# Mutating an antibody against a Novosphingobium DUF551 protein

The target is a DUF551 domain-containing protein from Novosphingobium sp. ES2-1, possibly just one domain of it. The binder is an antibody Fv. Every structure and binding outcome here is computed, and none comes from an experiment.

Target: MTTDWKPISTAPKNEAGEFLGPTILIYYQADGLPWPAYWGPSSDSRIDGAWMCADDDAGEFRTEDVTHWMPLPPAPTPQEARHD

Starting antibody: VH: EVQLQQSGPVLVKPGASVKISCKASGYSFLSYLMHWVRQSNGKSLEWIGRIIPQLSKTSYKHNFKDKASLTVDKSSSTAYMELHSLTSEDSAVYYCARQRFGYWGQGTTLTVSS VL: QAVVTQESALTTSPGETVTLTCRSSTGAVKDVRDANWVQEKPDHLFTGLIAGTRPVGPGVPARFSGSLIGDKAALTITGAQTEDEAIYFCALLYNNVWVFGGGTKLTVL

Computed backbone of the complex, before any changes:
């Protein structure tokens, strides 16, 4: 199954009337790993927002290092989970 | 309109388990984190944990790891919290709250009484 | 273990600017985004107000703003109104755990 990464410029950030975005999968080139993230408040109040880790541990991602996104895939079903 | 509708009040004896529901509507349920918080005697709020619904990935405050189990039913857009081995100290109002605490359920009163 | 401290009560008047603070027992609040503000009105009606510096709940009035002031997170109400009489909780993020303060009862006379 081919994973279809999209440029981060196309990522959903916030809906009309909302300041927080949906959780997606981002690619963080600084560590070469995908992360669950959402568009949220930045540590710098002068900028509109930042990519936030959905896992509370990691905090805010550097904007220049978030390059791609895709929809967050569902957890595997029991049949798919048997695949290895 | 975003709404979080919780199940009704529960009265149980010590040692029981209960499952509290939080039905979401008006938004993409799987795309937003869900938190669970409790308030004892109308005073302090305690964060219990959260779930990423699409992944069923949970995180708990340390003291709730053996007390609470968070799950979701994706087809009904409903989040659940199961509470185990209840004592009178667990009597509280329990709330679900969406990502960054923007939207809250109405609360579910749990009374644990012998 | 972290304790989050808020003023237990504040009194203001309609039209005045009031600031509520949120202090961590572990040291300075270094990052405004680690702070959330929630309003509780009678009958246990909770609504979100602010995440970091941005509104996050339903129809949050523009008079509410979040910031850092010194070593604390702060919620400022610019031009308080009588309907702002409520209990205000802050939550701070520590090591992947949200910790709520005891709440500030705001009276608007």
């Amino acid at each position: 199954m081919t994973t279809d990464w999209k440029p981060i410029s196309t990522a959903p950030k916030n809906e009309a009337g909302e300041f927080l975005g949906p959780t997606i999968l981002i690619y963080y080139q600084a560590d070469g790993l995908p992360w669950p993230a959402y568009w949220g408040p930045s540590s710098d109040s002068r900028i509109d927002g930042a990519w936030m880790c959905a896992d509370d541990d990691a905090g805010e991602f550097r904007t220049e290092d978030v390059t791609h996104w895709m929809p967050l895939p569902p957890a595997p079903t029991p049949q798919e989970a048997r695949h290895d | 309109e975003v709404q979080l509708q919780q199940s009704g009040p529960v009265l149980v004896k010590p040692g029981a388990s209960v499952k509290i529901s939080c039905k979401a509507s008006g938004y993409s349920f799987l795309s937003y984190l869900m938190h669970w918080v409790r308030q004892s005697n109308g005073k302090s709020l305690e964060w219990i944990g959260r779930i990423i619904p699409q992944l069923s990935k949970t995180s708990y405050k340390h003291n709730f790891k053996d007390k609470a189990s968070l799950t979701v039913d994706k087809s009904s857009s409903t989040a659940y919290m199961e509470l185990h081995s209840l004592t009178s100290e667990d009597s509280a109002v329990y709330y679900c709250a969406r990502q960054r605490f923007g939207y809250w359920g109405q609360g579910t009163t749990l009374t644990v009484s012998s | 273990q972290a304790v989050v401290t808020q003023e237990s009560a504040l009194t203001t008047s309609p039209g005045e600017t009031v600031t509520l603070t949120c202090r961590s027992s572990t040291g300075a609040v270094k990052d405004v985004r680690d702070a959330n503000w929630v309003q509780e009105k009678p009958d246990h009606l909770f609504t979100g107000l602010i995440a970091g510096t941005r509104p996050v709940g339903p129809g949050v009035p523009a008079r509410f703003s979040g910031s850092l002031i010194g070593d604390k997170a702060a919620l400022t109400i610019t031009g308080a109104q009588t309907e702002d009489e409520a209990i205000y909780f802050c939550a701070l993020l520590y090591n992947n755990v949200w910790v709520f303060g005891g709440g500030t009862k705001l009276t608007v006379l």

The site is mostly loops, including target G17–T23, P41–S43, the acidic stretch D55–E60 and L72–A75, with Y38 and M52 on strands. Numbering is sequential along each chain, not by an antibody scheme. Each trial mutates the running best, initially the starting antibody.

## Heavy-chain S31T, R50G, L55Y and light-chain V56I

Would these mutations make a stronger or weaker binder? Much weaker, the prediction says.

Beforehand, heavy-chain S31 hydrogen-bonds to target T23, while in CDR-H2, R50 forms a salt bridge with target D55 and L55 rests against target L72. Light-chain V56 touches target L20. The variant has no reliable pose. Glycine cannot keep the salt bridge, a plausible cost, but no mutation is tested alone.

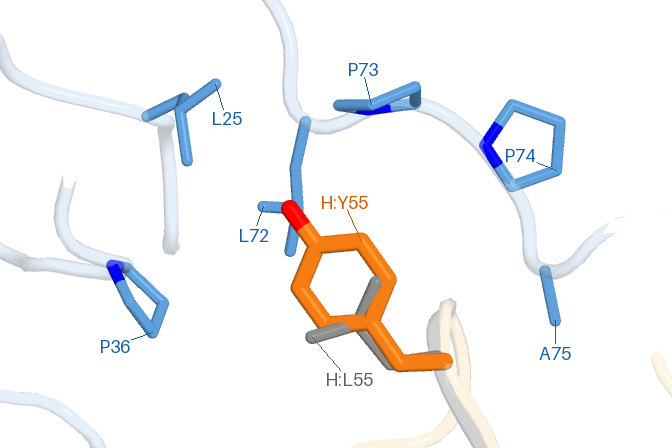
Heavy-chain L55Y overlaid on the earlier pose near target P36 and L72–A75, with the old side chain gray, the new one orange and target residues blue. The close-ups each come from a single predicted structure, whose polar contacts are dashed; the text counts only contacts that most of the models share.

## Heavy-chain Q54R, Q99H and light-chain R54K, W98N

Would this set be a step backward? Yes, predicted binding worsens sharply.

The original glutamines both hydrogen-bond to target backbone: heavy-chain Q54 at L72 and A75, heavy-chain Q99 at G21. Light-chain R54 pairs with target D48, and light-chain W98 has no steady partner. No dependable pose emerges, perhaps because arginine and histidine fit poorly where the slim, neutral glutamines sit.

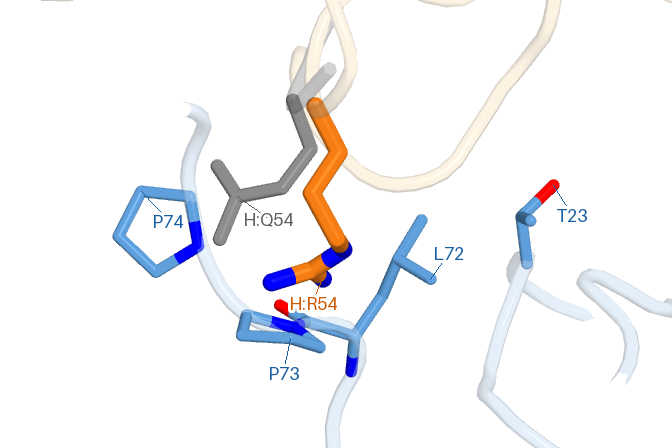
Heavy-chain Q54R overlaid on the earlier pose beside target T23 and L72–P74.

## Heavy-chain R50L, R98K and light-chain R33H, L93G

Are these mutations good or bad for binding? Very bad, as modelled.

Three salt-bridging arginines change: heavy-chain R50 (to target D55), heavy-chain R98 (to target E18) and light-chain R33 (to target E60). Light-chain L93 has no steady contact. Losing positive charge against an acidic surface may explain why the variant finds no convincing pose.

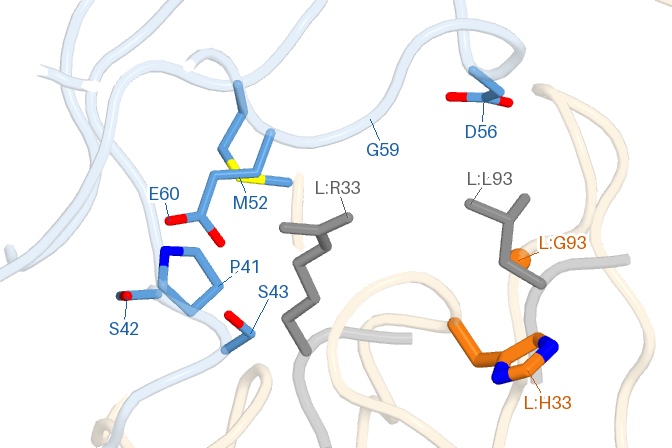
Light-chain R33H and L93G overlaid on the earlier pose near target P41–S43, M52, D56 and E60.

## Heavy-chain Y32L and light-chain R33Y

Is this variant likely to gain or lose affinity? It is predicted to lose a great deal.

Heavy-chain Y32 in CDR-H1 lies against target G21 and P22, and light-chain R33 in CDR-L1 spans target P41, S42, M52 and E60. Leucine lacks the flat ring that suits proline, and tyrosine lacks arginine's charge. With no trustworthy pose, either could be responsible.

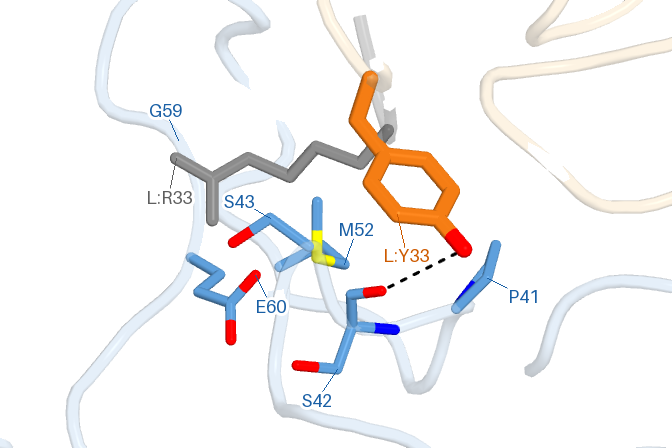
Light-chain R33Y beside target P41–S43, M52 and E60.

## Light-chain V56I and N96K

Would you call the result stronger or weaker? Stronger, by prediction.

In CDR-L2, light-chain I56 trades valine's contact with target L20 for a backbone hydrogen bond with target F19. In CDR-L3, light-chain K96 still touches target D56 but loses asparagine's bond to the target D57 backbone. Elsewhere, heavy-chain R100 gains a hydrogen bond to target Y38, and light-chain P58 reaches target G17. Lysine plausibly suits the nearby aspartates, though the pair shares the credit. Both mutations carry forward.

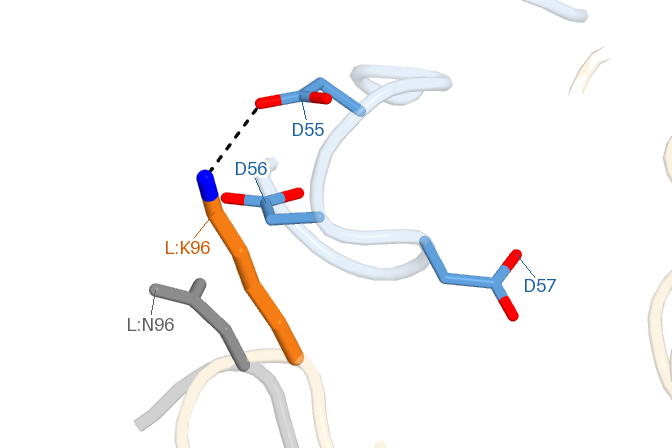
Light-chain N96K beside target D55–D57.

## Heavy-chain L55V and R98N

Is this pair a step backward? Yes, a long one in the computed result.

In the running best, heavy-chain L55 contacts target L72, and heavy-chain R98 in CDR-H3 only grazes target E18. Shorter side chains may fail to reach, but the variant yields no reliable pose to confirm this.

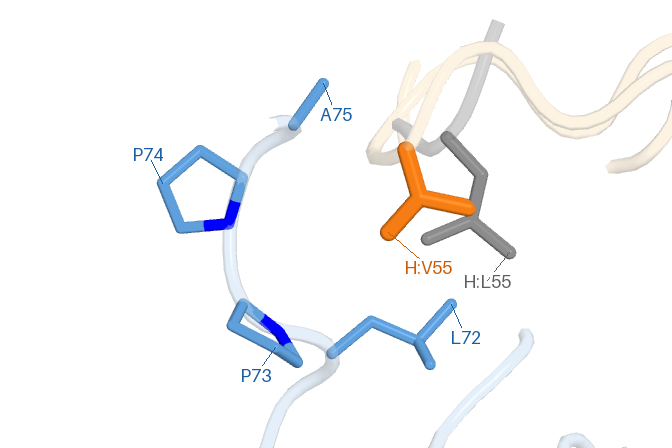
Heavy-chain L55V near target L72–A75.

## Light-chain R54H

Is this mutation good or bad for binding? Good, according to the prediction.

Like arginine in the running best, histidine in this CDR-L2 position touches target F19 and hydrogen-bonds to the target D48 backbone. A compact ring may sit better against phenylalanine, but the unchanged contacts do not explain the gain. Light-chain H54 joins the running best.

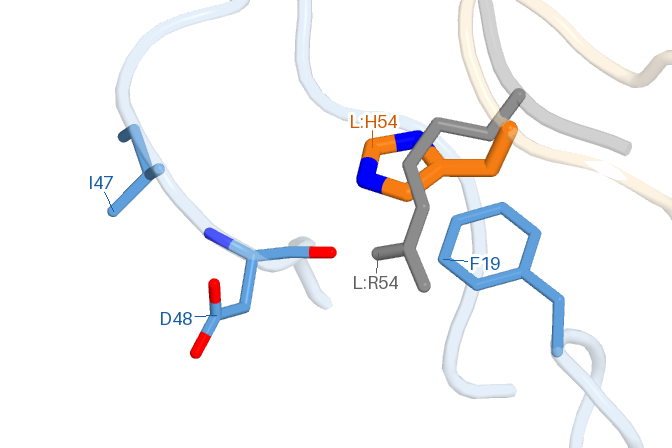
Light-chain R54H beside target F19, I47 and D48.

## Heavy-chain S56E

Should this variant gain or lose affinity? Likely neither; predicted affinity holds.

Neither serine nor glutamate makes a steady target contact from this CDR-H2 position, so the added charge seems to matter little. The running best keeps serine.

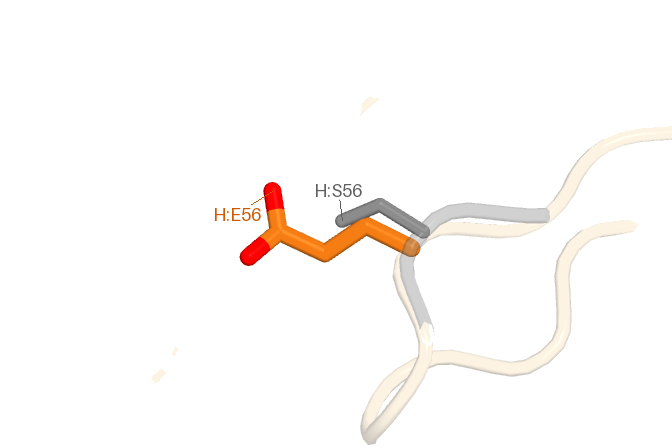
Heavy-chain S56E, with no target residue close enough to draw.

## Heavy-chain Y32T, Y103M and light-chain R33H, L93I

Do these mutations give a stronger or weaker binder? Far weaker, as computed.

Heavy-chain Y32 covers target G21 and P22, and heavy-chain Y103 hydrogen-bonds to target E18. Light-chain R33 pairs with target E60, and light-chain L93 touches target A58. Removing two rings and a charge may strip too much at once, and no credible pose remains.

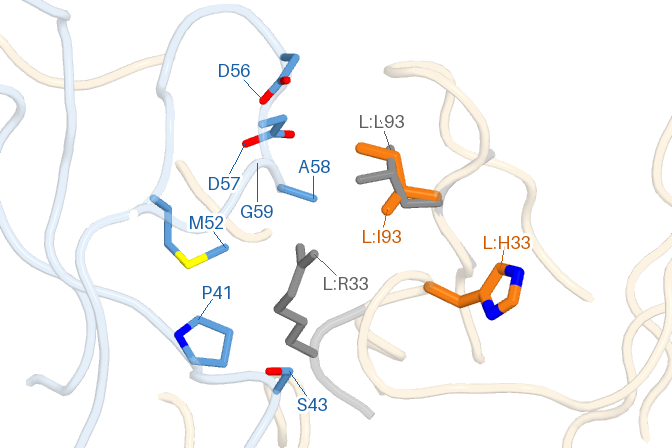
Light-chain R33H and L93I overlaid on the earlier pose near target P41, S43, M52 and D56–G59.

## Heavy-chain S31D and light-chain D34Y

Would this pair set the binder back? Yes, predicted binding worsens.

Heavy-chain D31 keeps serine's contacts with target P22 and T23, where the hydrogen bonds involve backbone. Light-chain Y34 touches target A58, whereas aspartate had no steady partner. These contacts do not account for the decline.

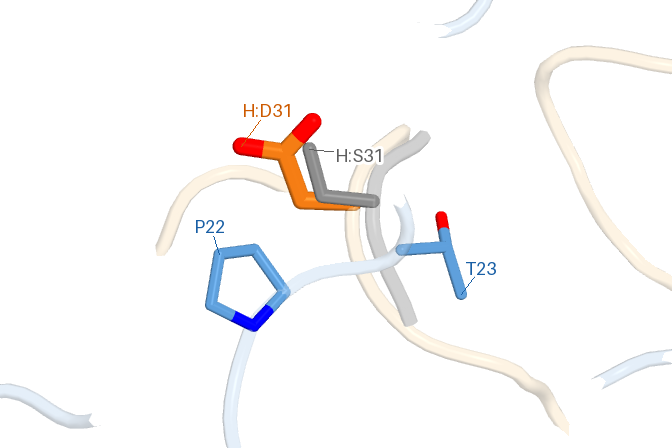
Heavy-chain S31D beside target P22 and T23.

## Heavy-chain L55V, R100F and light-chain V32G, I56Y

Is this combination good or bad for binding? It is predicted to be very bad.

Heavy-chain L55 meets target L72, and heavy-chain R100 lies along target L20 and P41. Light-chain V32 brushes target S42 and S43, while light-chain I56 bonds to the target F19 backbone. Two new aromatic rings could crowd the surface around target L20, but without a dependable pose that is a guess.

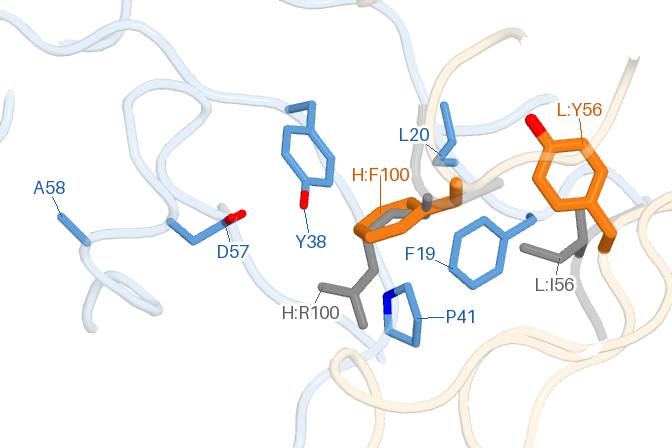
Heavy-chain R100F and light-chain I56Y near target F19, L20, Y38 and P41.

## Heavy-chain Q54R and light-chain D31T, R33E, I56L

Is affinity likely to rise or fall? The expected result is a steep fall.

The replaced residues link heavy-chain Q54 to target L72–A75, light-chain D31 to target S43, light-chain R33 to target E60 and light-chain I56 to target F19. Glutamate in place of that arginine could turn attraction into repulsion. The pose is too uncertain to single out a cause.

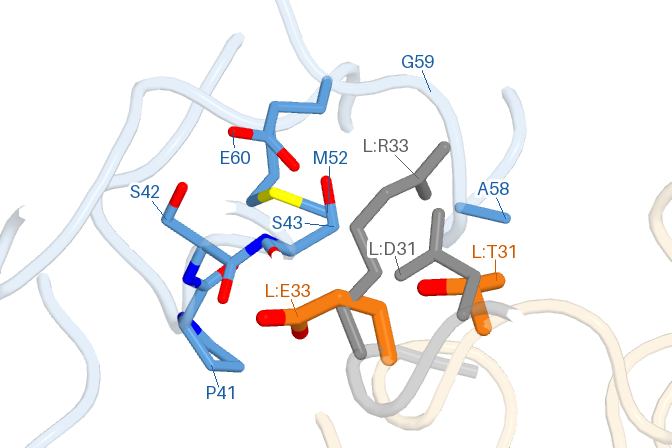
Light-chain R33E and D31T near target P41–S43, M52 and E60.

## Heavy-chain H35G and R50G

Would two glycines make the binder stronger or weaker? Much weaker in the model.

Heavy-chain H35 only skims target D57, but heavy-chain R50 holds target D55 by a salt bridge and a hydrogen bond to its backbone. No reliable pose forms. Every variant lacking this arginine fares badly, suggesting it is an anchor, although it never changes alone.

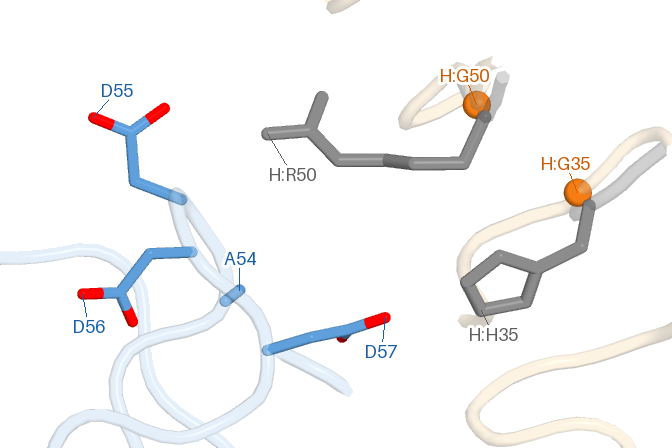
Heavy-chain R50G and H35G near target A54–D57.

## Heavy-chain S31D, K57S and light-chain R33A, D34Y

Would this set be a step backward? No, it is a predicted step forward.

Heavy-chain D31 preserves serine's contacts. Two salt bridges disappear, from heavy-chain K57 to target D55 and from light-chain R33 to target E60, though light-chain A33 still touches target P41 and S42. Light-chain Y34, unlike the aspartate it replaces, settles against target M52 and G59 and hydrogen-bonds to the target E60 backbone.

Heavy-chain S31D and light-chain D34Y did worse on their own, so the other mutations change the picture. Alanine probably frees space for the tyrosine, though heavy-chain K57S may contribute. All four carry forward.

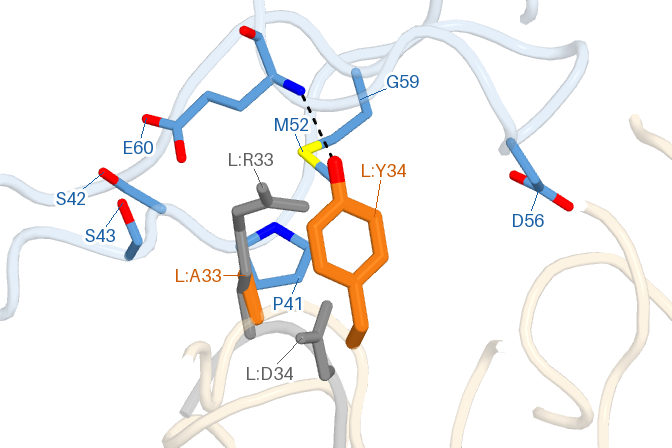
Light-chain R33A and D34Y near target P41–S43, M52, G59 and E60.

## Heavy-chain L33I and S56E

Is this pair good or bad for binding? Good, as modelled.

In CDR-H1, heavy-chain L33 touches only target T23, whereas isoleucine also reaches target Y38 and A54. Heavy-chain E56 now contacts target A75, while heavy-chain Q99 loses a hydrogen bond to target T23. Since heavy-chain S56E alone was neutral, isoleucine's branching is the likelier benefit, but that test used an earlier background. Both are kept.

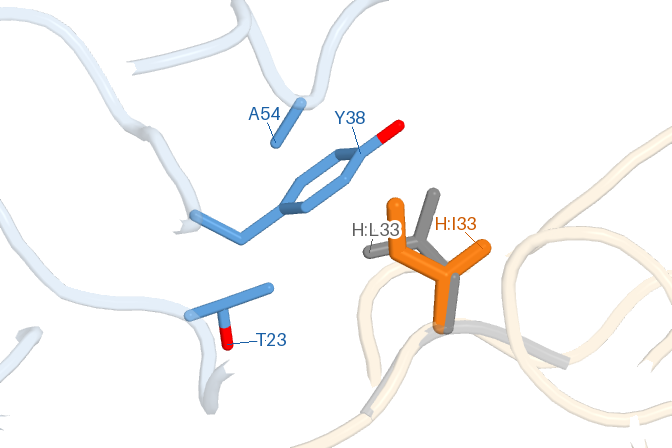
Heavy-chain L33I beside target T23, Y38 and A54.

## Light-chain V32G, A33R, H54R and K96N

Is this variant likely to gain or lose affinity? It is predicted to lose affinity.

Light-chain position 32 has no steady contact either way. Light-chain R33 loses alanine's contacts with target P41 and S42, and neighboring Y34 loses its bond to target E60, consistent with competition for space. Light-chain R54 gains a salt bridge to target D48, but light-chain N96 gives up those that lysine by now makes with target D55 and D57. The running best stands.

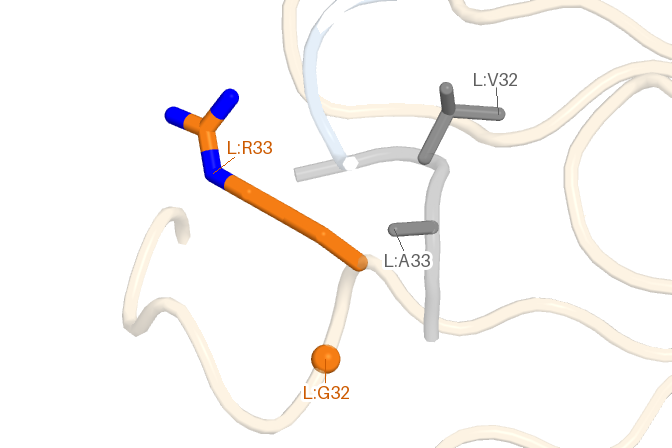
Light-chain A33R and V32G, with the old binder overlaid on the new pose and no target residue close enough to draw.

## What this target wants from a binder

The overall best carries heavy-chain S31D, L33I, S56E and K57S with light-chain R33A, D34Y, R54H, V56I and N96K. It is predicted to bind far better than the start, with moderate confidence in the modelled interface.

Final antibody: VH: EVQLQQSGPVLVKPGASVKISCKASGYSFLDYIMHWVRQSNGKSLEWIGRIIPQLESTSYKHNFKDKASLTVDKSSSTAYMELHSLTSEDSAVYYCARQRFGYWGQGTTLTVSS VL: QAVVTQESALTTSPGETVTLTCRSSTGAVKDVAYANWVQEKPDHLFTGLIAGTHPIGPGVPARFSGSLIGDKAALTITGAQTEDEAIYFCALLYNKVWVFGGGTKLTVL

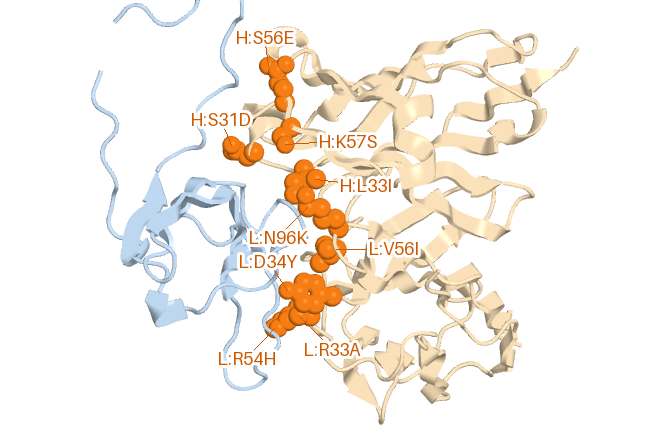
The final complex, with the target pale blue, the binder pale orange and side chains that differ from the start as orange spheres.

The predictions favor positive charge facing target D55 and D57, from heavy-chain R50 and light-chain K96. They favor retaining heavy-chain R98 and Y103 at target E18, the glutamines at heavy-chain 54 and 99 for bonds to target backbone, and heavy-chain R100 beside target Y38.

For packing, they favor heavy-chain Y32 over target P22, and branched hydrophobic residues at heavy-chain I33, heavy-chain L55 and light-chain I56. Histidine at light-chain 54 suits target F19, and light-chain Y34 suits target M52 when paired with a small residue at light-chain 33.

They argue against removing heavy-chain R50, trimming the contacting tyrosines, or placing light-chain R33 next to Y34, though these lessons come from combined mutations. Nor do they reward every salt bridge: the best design does without those to target D48 and E60.